The starting design was a nanobody modelled against a HicB family antitoxin from a type II toxin-antitoxin system of Limosilactobacillus.

Target sequence: MNKVTYPAVFTKTRKGIRVDFPDLPDAFAEGDDKQLAISNAKLSLAMVIIDQQTHFEEVPTPSCRSLVEAKYPVGTVCEITVDLDQY

Starting design: QVQLQESGGGLVAAGGSLRLSCAASGNISSRNPMGWYRQAPGKERELVASILTSRYIHYADSVKGRFTISRDNAKNTVYLAMASLKPEDTAVYYCAAGVWLSSSSGYYYPDYETYWGQGTQVTVSS

Predicted complex (target, then binder):
Amino acid sequence: MNKVTYPAVFTKTRKGIRVDFPDLPDAFAEGDDKQLAISNAKLSLAMVIIDQQTHFEEVPTPSCRSLVEAKYPVGTVCEITVDLDQY
Amino acid sequence: QVQLQESGGGLVAAGGSLRLSCAASGNISSRNPMGWYRQAPGKERELVASILTSRYIHYADSVKGRFTISRDNAKNTVYLAMASLKPEDTAVYYCAAGVWLSSSSGYYYPDYETYWGQGTQVTVSS
């Protein structure tokens, strides 16, 4: 089992929903609805972490959810978990 | 810990080929990346190629199309097949392996280590 969990910020857009990961700025996604946005966000998160691992780079420690909520009060913060072995 | 042993270096004419091998022993698994760095005199060590799984492979731009990395998980060994060698490929080549820790809760922590082999000299004559 190779699971990671990071806080993500969900923001409404004209096209749907955007998801950003403050700890991993290169990981982000969009989707027409929440289910698609989450699915795309999981893929983006997994690919960014795998790329860092492949380059022998340190993977950032996930921020505390409450700290992210304080820093991004406009967006909705949810934790996203991926199993890196599924990718 | 992890021990890495390189082999396969040597002197080769430009345009030639070499195959480097690196056998790993110790606490390493197929989910830890392995790869090759090189260091030429007066230069910083640079990543040449790396492999996490057969689906996740990276090459430096300077070696794409000429070098191939592969991994035999049963032998815990990584290989670098080098073709069309150029004098600028002359360097000491170091095997590397990365170990990232996850907690019992399944989270990754920034606590990681990179292990290095002793290096093997590759010299490409013009």

Residues are numbered sequentially along each chain, without an antibody numbering scheme. All structures and binding outcomes here were computed, and none was measured in an assay.

The nanobody sat against the end of a target helix and the loop after it. Binder Pro33, Tyr37, Leu47, Ser50 and Ala96 surrounded target Phe56, and binder His58 met target His55. Binder Arg31, Arg55 and Tyr56 reached the target's C-terminal end, while CDR3 touched target Val4, Gln53 and Glu58.

## Candidate 1: R31A

R31A in CDR1 sharply decreased predicted affinity. Binder Arg31 had packed against target Asp85 and formed a salt bridge with it. Alanine has neither the reach nor the charge for this, which probably explains why no reliable pose emerged.

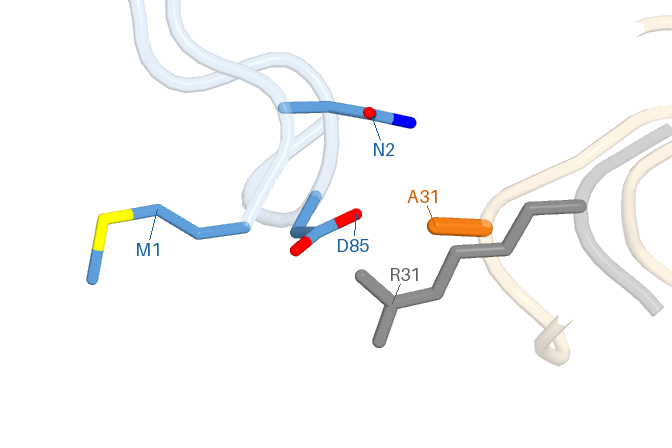
R31A near target Met1, Asn2 and Asp85, with the old side chain gray, the new one orange and target residues blue. These views use one predicted model apiece and draw its polar contacts as dashes; the discussion ignores those that don't recur across predictions.

## Candidate 2: G35N, Y109R

With G35N in CDR1 and Y109R in CDR3, the design was predicted to bind far worse. Binder Gly35 had only grazed target Phe56, and binder Tyr109 target Thr61. Asparagine may have crowded Phe56, but the pose was uncertain and neither replacement was tested alone.

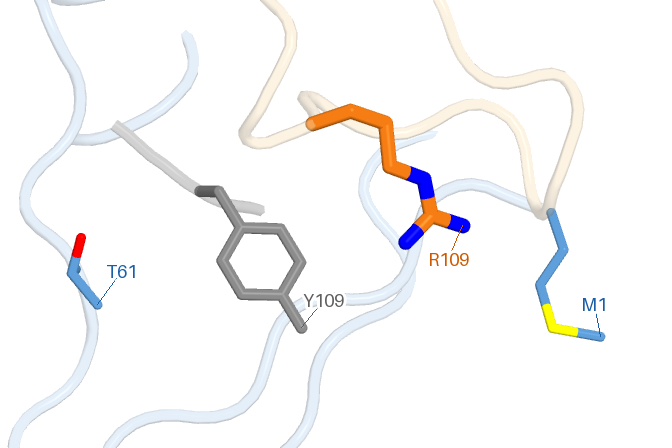
Y109R overlaid on the earlier pose, with target Met1 and Thr61.

## Candidate 3: S50Y, Y56H

The CDR2 pair S50Y and Y56H underperformed badly in silico. Binder Ser50 had hydrogen-bonded to the backbone of target Thr54 and packed beside target Phe56. Binder Tyr56 had lain against target Ile50 and Tyr87, bonding to the latter's backbone. Crowding at position 50 or shorter reach at 56 could explain the lack of a dependable pose.

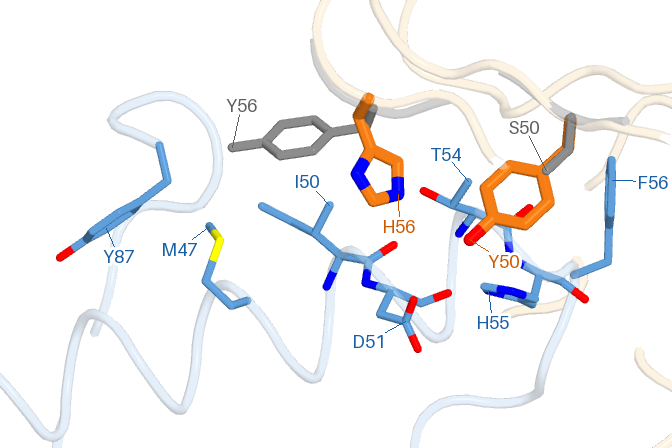
S50Y and Y56H overlaid on the earlier pose, with target Ile50, Thr54, Phe56 and Tyr87.

## Candidate 4: R31L, Y56G

Predicted affinity fell steeply with R31L and Y56G. Leucine could not keep the salt bridge to target Asp85, and glycine left no ring to cover target Ile50 and Tyr87. Either loss may have unsettled the pose.

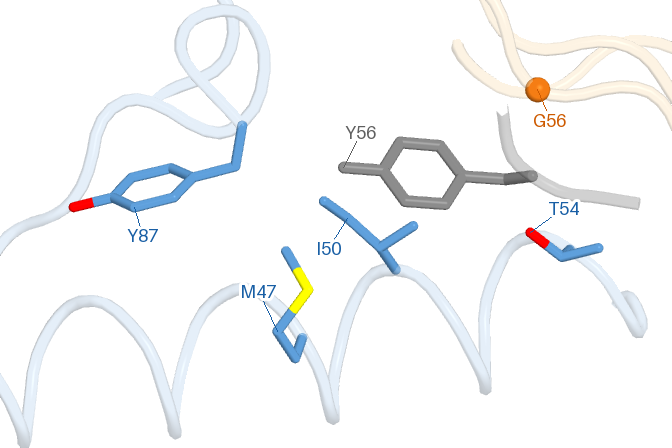
Y56G beside target Met47, Ile50, Thr54 and Tyr87.

## Candidate 5: H58Y, G98Q

H58Y in CDR2 and G98Q in CDR3 increased predicted affinity, and the candidate became the working design. Binder Tyr58 still packed on target His55, though without the histidine's hydrogen bond. Binder Gln98 rested against target Phe56, which glycine had hardly reached. Elsewhere, binder Arg31 gained a hydrogen bond to the backbone of target Leu84, and binder Leu47 lost its packing on Phe56. Fuller packing from position 98 may have helped, but the two replacements were not separated.

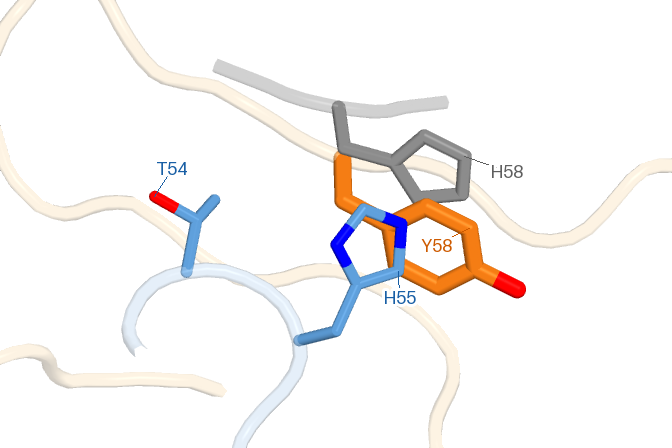
H58Y beside target Thr54 and His55.

## Candidate 6: R31H, Q98F, Y107L, Y109L

Combining R31H, Q98F, Y107L and Y109L gave much worse predicted binding than the working design. Histidine, short and mostly neutral, was a poor stand-in for arginine at target Leu84 and Asp85. The replacements also altered binder Gln98 on target Phe56, binder Tyr107 on target Thr5, and binder Tyr109, which had no steady partner. No credible pose remained to distinguish their effects.

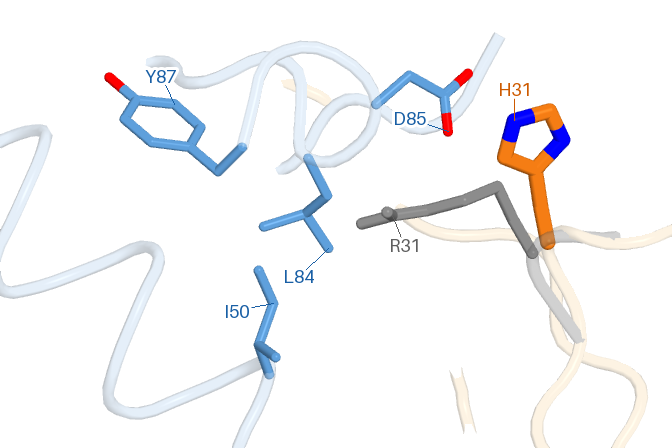
R31H overlaid on the earlier pose, with target Leu84, Asp85 and Tyr87.

## Candidate 7: Y58F

The Y58F candidate was predicted to bind worse. Phenylalanine packed on target His55 as tyrosine had, so the contacts did not explain the drop. Since only a hydroxyl was removed, the site may prefer a ring with a polar group.

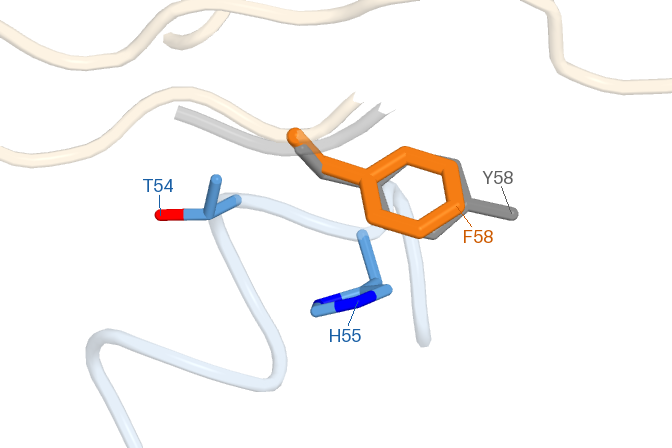
Y58F beside target Thr54 and His55.

## Candidate 8: Y108R

Y108R in CDR3 caused a large decrease in predicted affinity. Binder Tyr108 had hydrogen-bonded to target Asn2, and the variant found no convincing pose. A flexible, positive side chain may fit less well than a ring here, close to target Lys3.

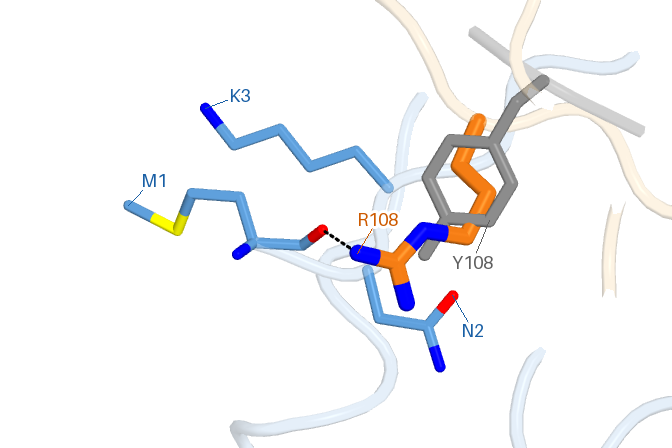
Y108R near target Met1, Asn2 and Lys3.

## Candidate 9: G106R

G106R, also in CDR3, underperformed by a wide margin in silico. Binder Gly106 had brushed target Met1, Lys3 and Val4. The variant's placement was uncertain, but arginine may have been too bulky, been repelled by Lys3, or disturbed a loop shape that needed glycine.

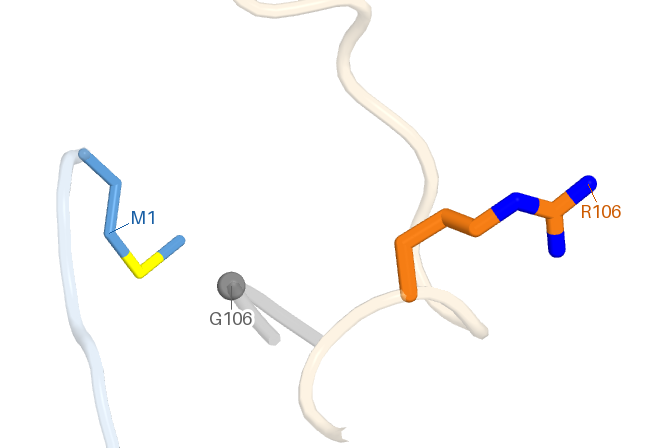
G106R overlaid on the earlier pose, with target Met1.

## Candidate 10: S50M, Y56N, W100T, S104N

Together, S50M, Y56N, W100T and S104N were predicted to weaken binding greatly. They removed the binder hydroxyl that bonded to target Thr54, the ring on target Ile50 and Tyr87, and the tryptophan on target Gln53. Binder Ser104 had only skimmed target Met1. With so much changed and no settled pose, the cause could not be narrowed down.

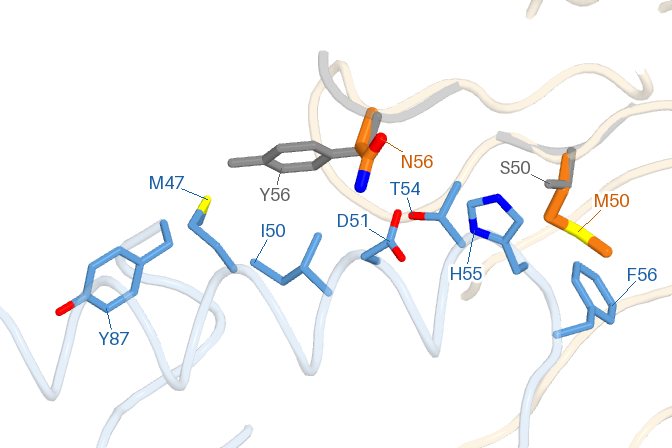
S50M and Y56N overlaid on the earlier pose, with target Ile50, Thr54, Phe56 and Tyr87.

## Candidate 11: R31H, Y58F

R31H with Y58F was predicted to bind far worse. Y58F alone had cost less and kept its packing on target His55, whereas this pair lacked a reliable pose. The extra damage probably came from losing the arginine's bonds to target Leu84 and Asp85.

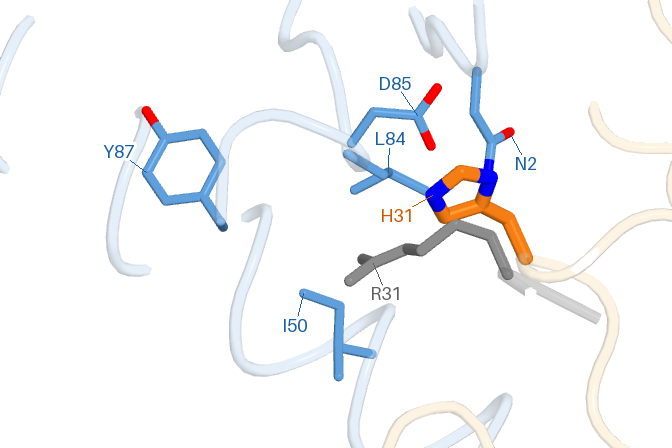
R31H near target Leu84, Asp85 and Tyr87.

## Candidate 12: M34W, Y112E

Predicted affinity dropped heavily with M34W in CDR1 and Y112E in CDR3, leaving the pose unresolved. Binder Met34 had made only glancing contact with target Phe56, and binder Tyr112 had no steady contact in the working design. Position 34 usually points into the nanobody core, where tryptophan may not fit, and glutamate may have been repelled by target Glu57 and Glu58.

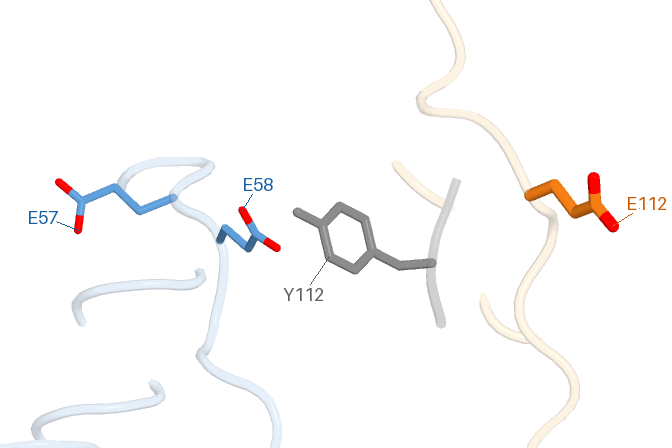
Y112E overlaid on the earlier pose, with target Glu57 and Glu58.

## Candidate 13: Q98R, L101I, S102D, D111N

The CDR3 set Q98R, L101I, S102D and D111N outperformed the working design in silico, and all four were carried forward. Binder Arg98 kept the packing on target Phe56 and added hydrogen bonds to the backbone of target Phe56 and Glu57. Arginine's long chain and hydrogen-bond donors suit such an acidic loop. Binder Asp102 just reached target Met1, while positions 101 and 111 still had no lasting contact. Arg98 was a plausible contributor, but was not tested alone.

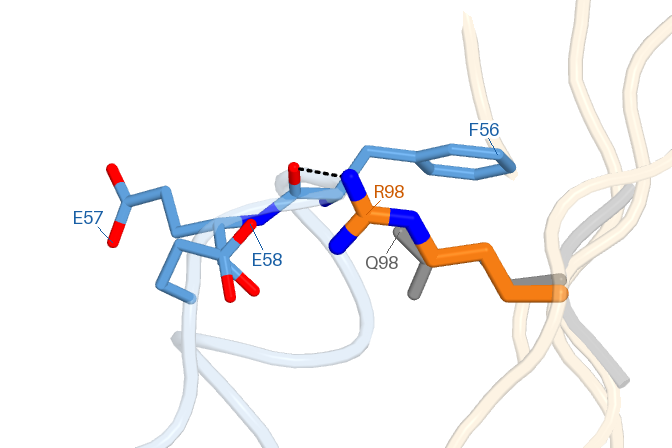
Q98R beside target Phe56, Glu57 and Glu58.

## Candidate 14: N32D

N32D in CDR1 raised predicted affinity and joined the working design. Neither side chain touched the target steadily, but binder Tyr108 gained a backbone-to-backbone hydrogen bond with target Thr5. The effect was presumably indirect, perhaps through loop positioning.

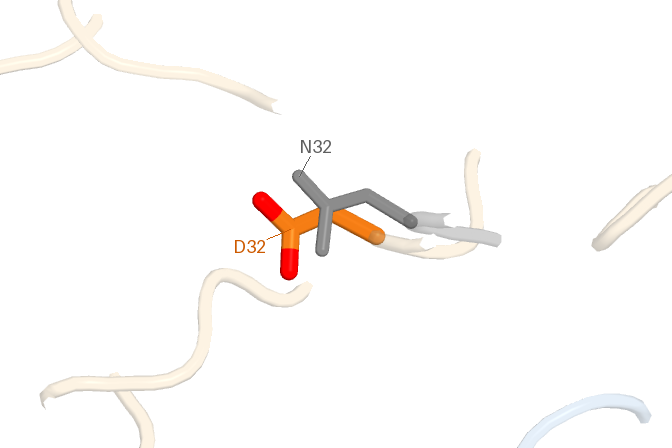
N32D, with no target residue close enough to be drawn.

## Candidate 15: R31S, D32N, D102G, Y107G

With R31S, D32N, D102G and Y107G, the design underperformed severely in silico. Binder Ser31 only brushed target Asn2 and Asp85, losing the salt bridge and the bond to target Leu84. The other positions had made little or no contact, although D32N undid the previous gain and the new glycines may have loosened CDR3.

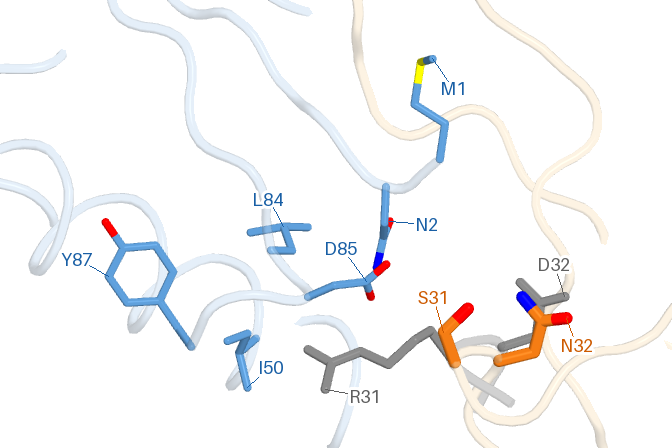
R31S and D32N, with target Asn2, Leu84, Asp85 and Tyr87.

## Candidate 16: R55V

R55V in CDR2 left predicted affinity about the same and was not kept. By this stage binder Arg55 only grazed target Tyr87, and valine made no steady contact, so there was apparently little to lose.

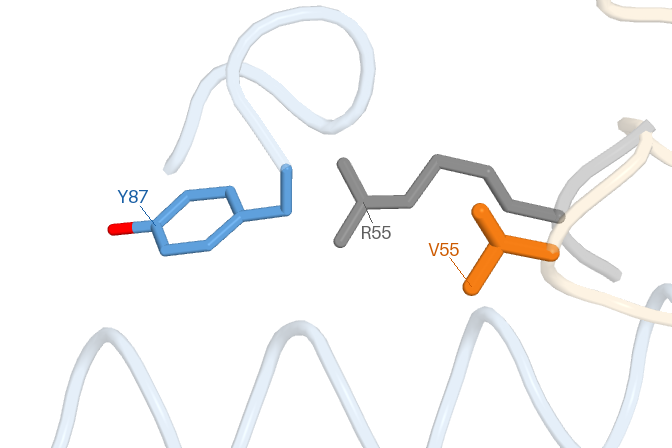
R55V near target Tyr87.

## Candidate 17: S50D, W100Q

S50D with W100Q was predicted to bind much worse and gave no trustworthy pose. Aspartate normally cannot donate a hydrogen bond as binder Ser50 may have done to the backbone of target Thr54, and it placed a charge beside target Phe56. Glutamine lacked the broad ring that binder Trp100 had laid on target Val4 and Gln53. Either could account for the loss.

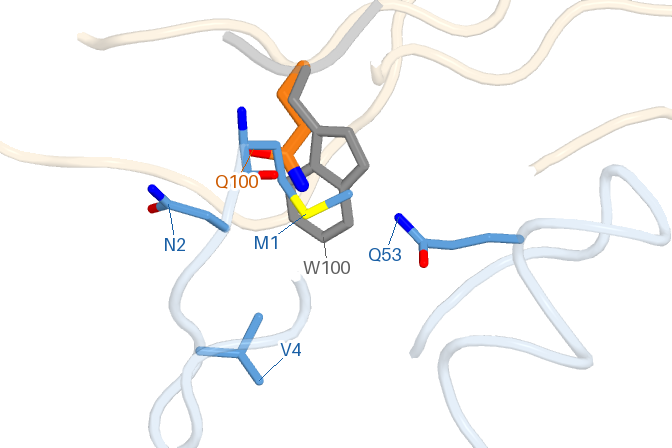
W100Q overlaid on the earlier pose, with target Met1, Asn2, Val4 and Gln53.

## The resulting design

Candidate 14 was the best overall, carrying N32D, H58Y, G98R, L101I, S102D and D111N. It was predicted to bind far better than the starting design, with moderate confidence in its interface.

Final design: QVQLQESGGGLVAAGGSLRLSCAASGNISSRDPMGWYRQAPGKERELVASILTSRYIYYADSVKGRFTISRDNAKNTVYLAMASLKPEDTAVYYCAARVWIDSSSGYYYPNYETYWGQGTQVTVSS

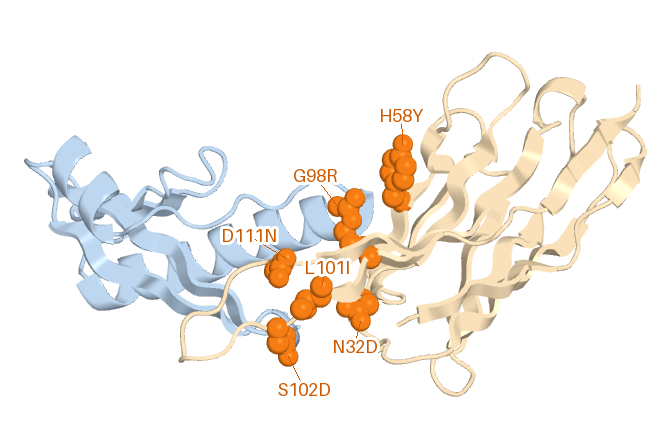
The whole complex, with the target pale blue, the binder pale orange and side chains that differ from the start as orange spheres.

## What the target wants

The predictions favored a binder that enclosed target Phe56, using Pro33, Tyr37, Ser50, Ala96 and Arg98, the last also bonding to the target loop's backbone. They favored arginine at binder position 31 for target Leu84 and Asp85, tyrosine over phenylalanine at 58 for target His55, and aspartate over asparagine at 32. Binder Tyr108 lay along the target's N-terminal strand, and Tyr109, Pro110 and Tyr112 covered target Val59 and Pro62.

A small hydroxyl at binder position 50 and large rings at 56 and 100 also appeared preferred, though these were only changed in combinations. The predictions argued against replacing binder Arg31 or putting arginine at 106 or 108, near the target's N-terminus. Binder position 55 tolerated valine.